A tryptophan lies along a strand of our target, a DUF6894 family protein from Aureimonas sp. SK2, with an arginine two places before it. A nanobody binding here has to accommodate both a broad aromatic ring and a positive charge. Nobody has measured binding: every structure and outcome below is a computed prediction.

Target: MPRFFFHLFDGSEVVSDPEGMELAGLCEAKTEARADCRGFAVEELRSGRPFPIWSAVEICDGDGRVVHREWCRSLIPMTPIDHLRDPVAAEDAQRQAARGSRPGAGS

Starting nanobody: QVQLVESGGGLVQPGGSLRLSCAASGFTSNIVSVAWFRQAPGKEREGVSWLLVPGGHPTYVDSVKDRFTISRHNANNTVYLQMNMLKPEDTAIYYCAADDPSTLSGDVDDMAYWGQGTQVTVSS

Co-folded model of the target and the binder:
Amino acid sequence: MPRFFFHLFDGSEVVSDPEGMELAGLCEAKTEARADCRGFAVEELRSGRPFPIWSAVEICDGDGRVVHREWCRSLIPMTPIDHLRDPVAAEDAQRQAARGSRPGAGS
Amino acid sequence: QVQLVESGGGLVQPGGSLRLSCAASGFTSNIVSVAWFRQAPGKEREGVSWLLVPGGHPTYVDSVKDRFTISRHNANNTVYLQMNMLKPEDTAIYYCAADDPSTLSGDVDDMAYWGQGTQVTVSS
């Protein structure tokens, strides 16, 4: 099984993984990296620090190639809440956007 | 309108040096990740060097480590690859690739922006 290395980029420095982990493939490695990102983000928030939007877990293979970066930012929901206007209108716009339609009447 | 333009390729003897440049323009925000890839004839494109811009953290594939240096000029979104002790197996088209905050994909082979490539030939 290939070995993958999970280096934490904390926004300024890299904490290297000298041991790595044998995994079946890159899909499994991405799953591990996402779990590591989540753990780091939780620790930062518990310590009163900001969500680490510029942090990532960098996956390297056995040849030293960077094969994936799991950005902690990817943990943030991708659908923004629009509450700058009437909540009913915002809900309708969100529903229409999810269907690929232009905003219209309805709820 | 986002453009990456590579330059600095050419023909060089084994043991020689070249410096590649990647000039970036048209970005609406700061570049956060840059990489150099290469593709030799008959081979798949492979990454050789990566730079995480916010920390200046470089990464290299083992085959080019200690021979290649990736760097960035602070003022102008230009990224360099200094290639020393060049070998015939370094012969390839070299591509610059980049992401910014709006395009972070996670897959380094799936970067959002690519240059046209510059040929490096190391003749034996």

Residues are numbered sequentially along each chain, without an antibody scheme. Each round mutates the parent sequence, the best design so far.

## Round 1: T28L + P101L

Predicted binding after T28L + P101L remains comparable, so the parent sequence stays. Binder position 28 makes no lasting contact either way. In CDR3, leucine 101 does what proline did, resting against target W54 and keeping a backbone hydrogen bond with target R73.

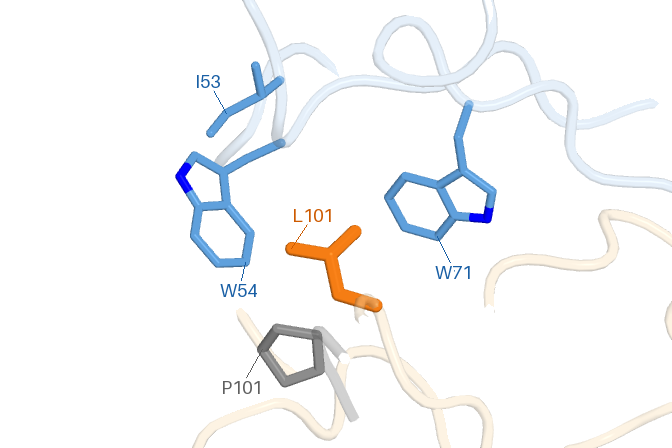
P101L near target I53, W54 and W71, with the old binder overlaid on the new pose, the old side chain gray, the new one orange and target residues blue. These views use one predicted model apiece and draw its polar contacts as dashes; the description keeps to bonds found in a majority of the models.

## Round 2: S33Y + P101W + L104V

The S33Y + P101W + L104V variant is predicted to bind better and becomes the parent sequence. In CDR1, serine 33 hydrogen-bonded to target R69; the longer tyrosine lies against that arginine and bonds to target E58. Binder W101 touches target W71 as well as W54, while binder V104 adds a backbone hydrogen bond with target R73. The added aromatic surface plausibly helps, but the pose shifts and no mutation is isolated.

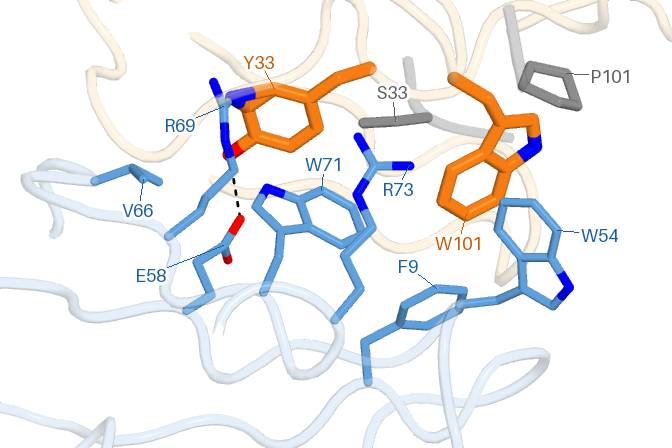
P101W and S33Y among target W54, E58, R69, W71 and R73.

## Round 3: G26L + L52V

Modelled with the target, G26L + L52V seems a much weaker binder and is dropped. In the parent sequence, G26 has no steady contact and CDR2's L52 leans on target F9. Valine might fall short of that ring, but the variant has no reliable pose to check.

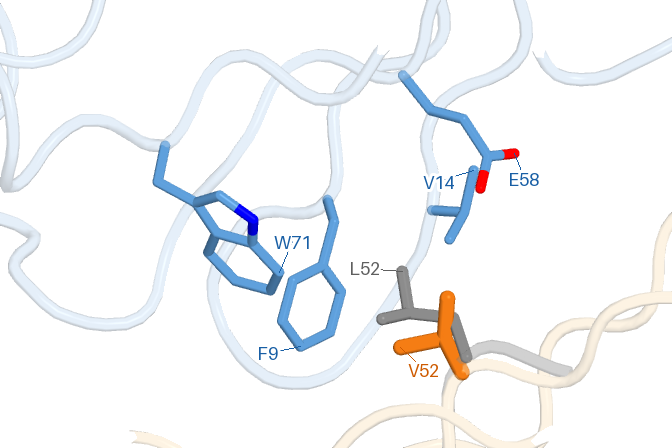
L52V overlaid on the earlier pose, near target F9, V14, E58 and W71.

## Round 4: H57Y + W101P

Predicted binding deteriorates sharply after H57Y + W101P, and neither is kept. Binder H57 had touched target V14, and binder W101 had spanned target W54 and W71. Losing the large ring may matter, though the new complex is too uncertain to tell.

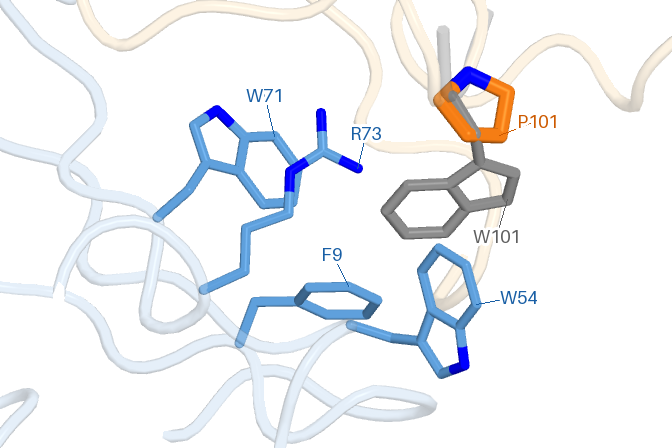
W101P overlaid on the earlier pose, near target W54, W71 and R73.

## Round 5: P54Y + Y113K

The P54Y + Y113K variant is expected to bind far worse and is discarded. Binder P54 had sat against target F9, while binder Y113 had no regular partner. No convincing pose emerges; perhaps CDR2 needs the compact, rigid proline.

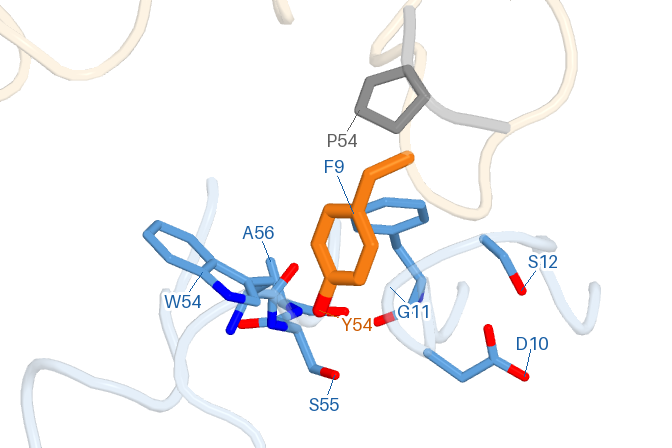
P54Y overlaid on the earlier pose, near target F9, S12 and W54.

## Round 6: L52N + G56D

In the modelled complex, L52N + G56D appears stronger, and both CDR2 mutations carry forward. Asparagine 52 meets target F9 as leucine did, and binder position 56 still lacks a stable contact. The pose shifts, but the contacts do not explain the gain.

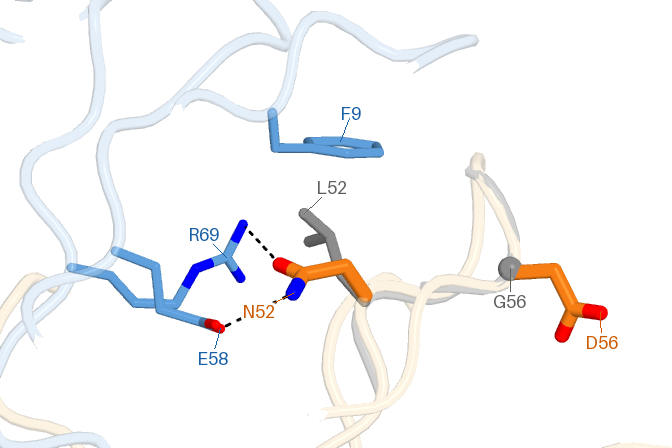
L52N and G56D near target F9, E58 and R69, with the old binder overlaid on the new pose.

## Round 7: S29R + N52D + D109Y + A112D

Computed binding falls steeply after S29R + N52D + D109Y + A112D, leaving the parent sequence unchanged. Of these binder residues, N52 had touched target F9 and A112 target R95. Aspartate 52 could be repelled by nearby target E58, but with four mutations and no dependable pose, that is a guess.

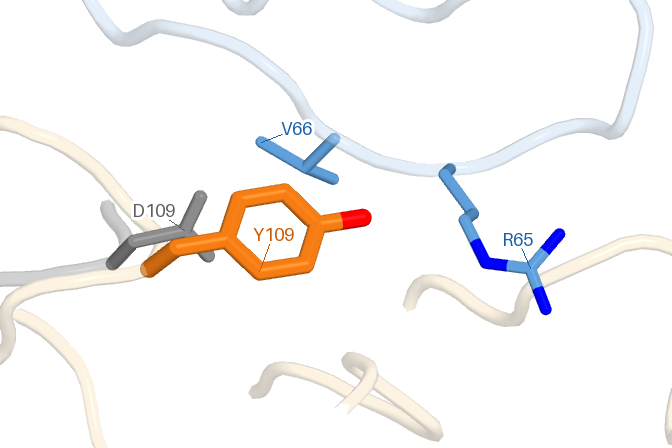
D109Y overlaid on the earlier pose, near target R65 and V66.

## Round 8: T103K + A112D

The T103K + A112D variant is predicted to bind better and is adopted. Both CDR3 positions let go of target R95, and lysine 103 makes a backbone hydrogen bond with target R73 instead. As the pose shifts, binder V32 settles against target W71 while binder W101 and V104 stop packing there. The benefit may come from reseating the loop.

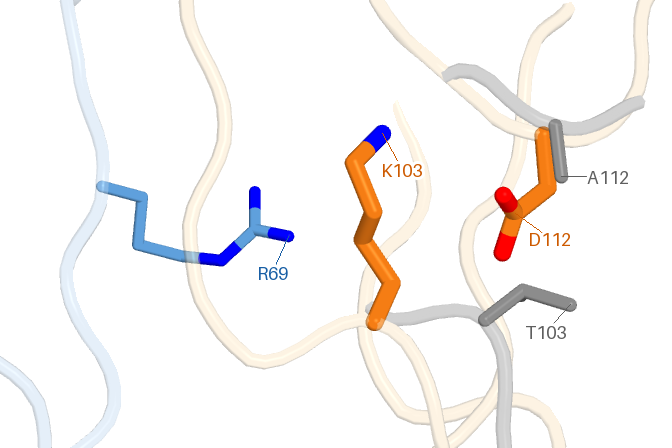
T103K and A112D with target R69, the old binder overlaid on the new pose.

## Round 9: F27W + N30W + T59H + V104Q

As modelled, F27W + N30W + T59H + V104Q looks far weaker and is set aside. It cannot be placed with confidence. The two CDR1 positions had no persistent contacts, but binder T59 had hydrogen-bonded to target E58, and binder V104 had nestled against target R73 and S74. Larger side chains may fit those spots poorly.

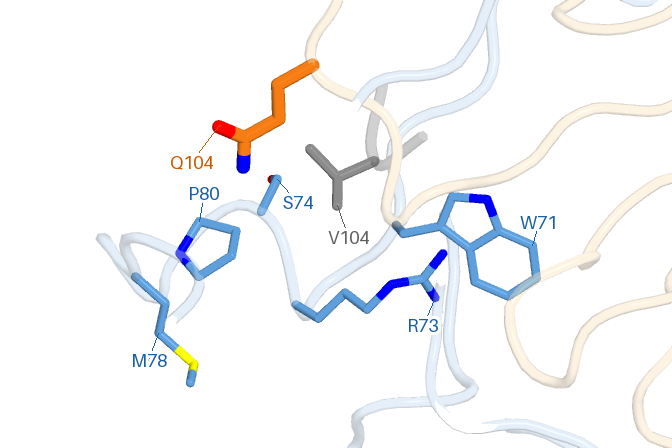
V104Q overlaid on the earlier pose, near target W71, R73 and S74.

## Round 10: H57Y + W101P + V104L

Predicted binding deteriorates after H57Y + W101P + V104L, so the parent sequence stands. Binder positions 57 and 104 keep their partners. Proline 101 retains the backbone hydrogen bond with target R73 but loses tryptophan's packing against it. Aromatic rings pair well with arginine, so that loss is a plausible cause.

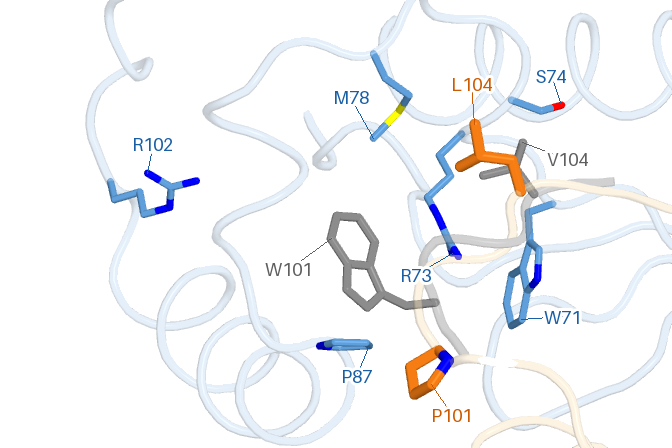
V104L and W101P beside target W71, R73 and S74.

## Round 11: S29F + N52I + H57Y + D99E

The S29F + N52I + H57Y + D99E variant is expected to bind better, and all four are kept. Isoleucine 52 gives up a hydrogen bond that asparagine had formed with target E58, but fits against target F9, E58 and W71, a largely aromatic setting that may suit it. Binder position 57 still touches target F9 and V14, position 99 keeps its salt bridge to target R69, and position 29 remains without a partner.

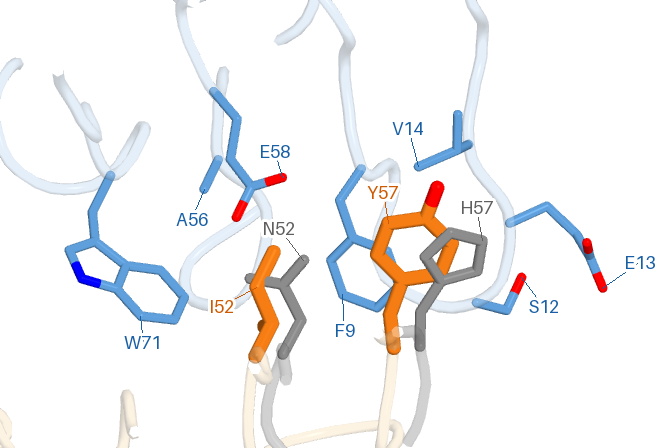
N52I and H57Y among target F9, V14, E58 and W71.

## Round 12: Y57I + T59K + W101Q + V104R

Modelled in complex, Y57I + T59K + W101Q + V104R seems much weaker and is rejected. Lysine 59 turns a hydrogen bond with target E58 into a salt bridge, arginine 104 reaches target I76 and M78, and isoleucine 57 keeps tyrosine's partners. However, binder positions 101 and 104 both lose packing against target R73, and binder G47 loses its backbone hydrogen bond with target R65. New polar contacts may not repay the cost of stripping water from long, charged side chains.

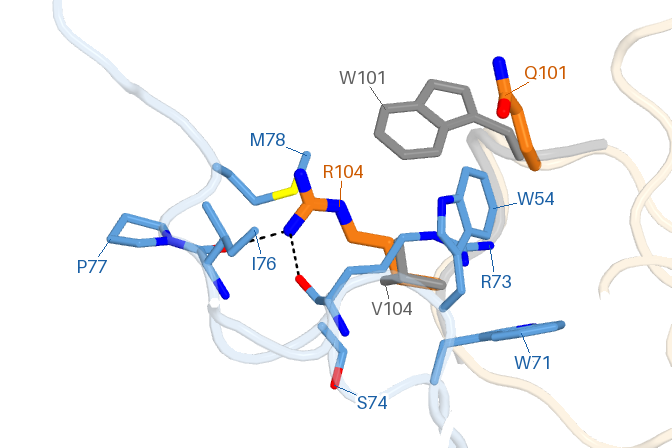
V104R and W101Q near target W54, R73, I76 and M78.

## Round 13: P58A + M111Y

Computed binding drops heavily after P58A + M111Y, and the pair is discarded. Neither binder residue had a steady hold on the target, and the variant gives no trustworthy pose, so contacts offer no explanation. Removing the proline might loosen CDR2.

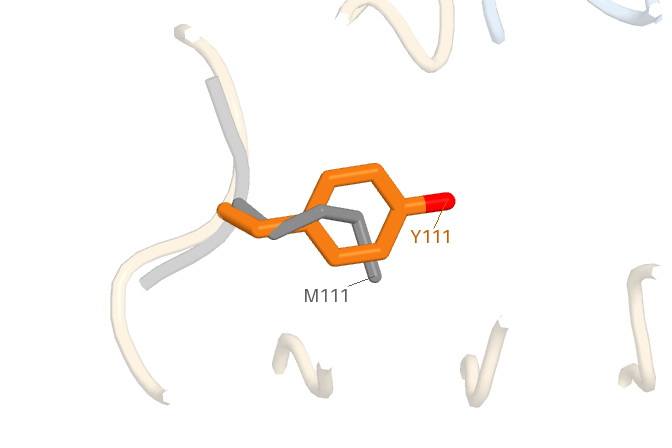
M111Y overlaid on the earlier pose, with no target residue close enough to draw.

## Round 14: T59L + E99Q + V104T + S105H

The T59L + E99Q + V104T + S105H variant is predicted to bind far worse and goes no further. Its pose is unresolved, but the chemistry suggests reasons. Leucine 59 lacks the hydroxyl that bonded to target E58, and glutamine 99 lacks the charge that paired with target R69. Binder V104's packing and S105's hydrogen bonds to target H68 and E70 are also at risk.

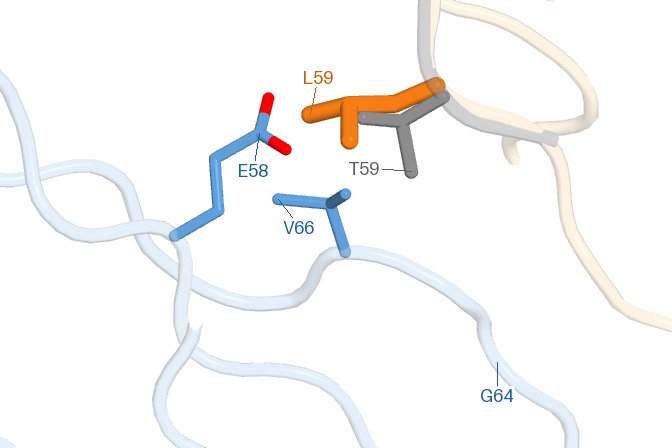
T59L overlaid on the earlier pose, near target E58, G64 and V66.

## Round 15: Y33N + I52L + Y57H + W101F

In the model, Y33N + I52L + Y57H + W101F appears much weaker, so the parent sequence holds. Asparagine 33 loses the hydrogen bond to target E58 and only grazes target R69, while the other three positions keep most of their partners. The pose shifts, and binder E46, G47 and W50 all release target R65. Losing tyrosine 33 is a likely contributor, though it is not tested alone.

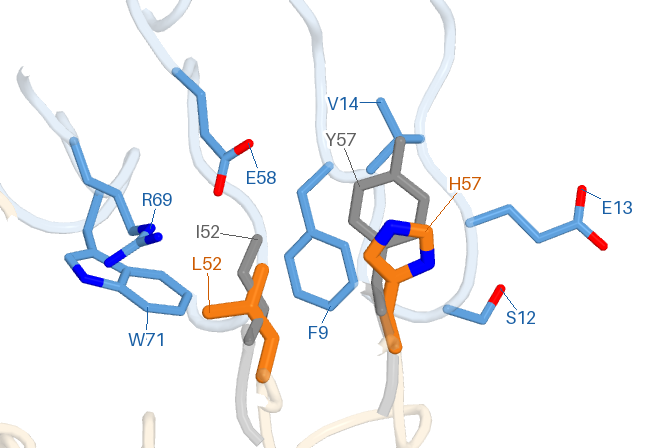
I52L and Y57H among target F9, V14, R69 and W71.

## Round 16: N30S + Y57V + D110E + M111Y

Predicted binding improves after N30S + Y57V + D110E + M111Y, and the set is kept. Two previously unengaged CDR3 positions now meet target R69: E110 through a backbone hydrogen bond, and Y111 through packing and a hydrogen bond. Valine 57 still covers target F9 and V14, and serine 30 finds no partner. M111Y also featured in round 13, which suggests that its accompanying mutations matter.

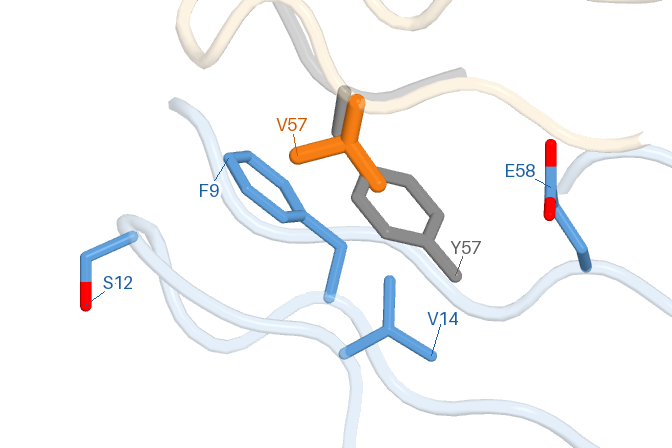
Y57V beside target F9, S12, V14 and E58.

## What this target wants

The round 16 design is the best overall, with far better predicted binding than the start.

Final nanobody: QVQLVESGGGLVQPGGSLRLSCAASGFTFSIVYVAWFRQAPGKEREGVSWLIVPGDVPTYVDSVKDRFTISRHNANNTVYLQMNMLKPEDTAIYYCAAEDWSKVSGDVDEYDYWGQGTQVTVSS

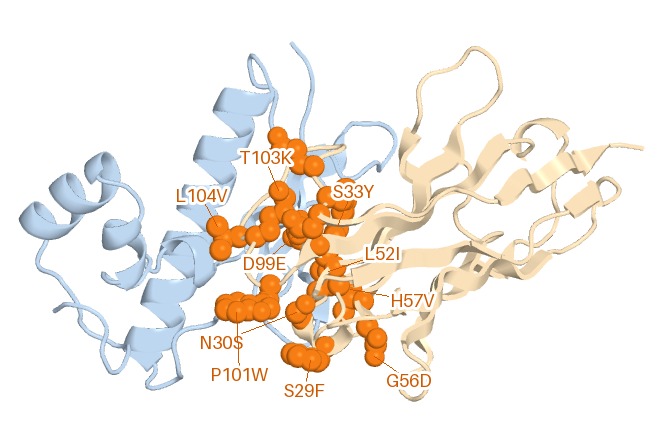
The final complex, with the target pale blue, the binder pale orange and side chains that differ from the start as orange spheres.

The predictions favor surrounding target R69 with tyrosines at binder positions 33 and 111 and an acid at 99, while hydroxyls at 33 and 59 bond to target E58. Compact hydrophobic residues at binder positions 32, 52, 54 and 57 suit the patch formed by target F9, V14, W54 and W71, although 57 accepts several shapes.

They also favor keeping binder residues 104 to 108 paired backbone to backbone with the target strand from V67 to W71, with tryptophan at 101 and valine at 104. Salt bridges from binder E46 to target R65 and from binder D107 to target K30 complete the interface.

The warnings come from combined mutations and are therefore tentative. The predictions disfavor replacing the binder's prolines at 54 and 58, shrinking Y33 or W101, neutralizing E99, and putting longer side chains at 59 or 104, even when they add a salt bridge.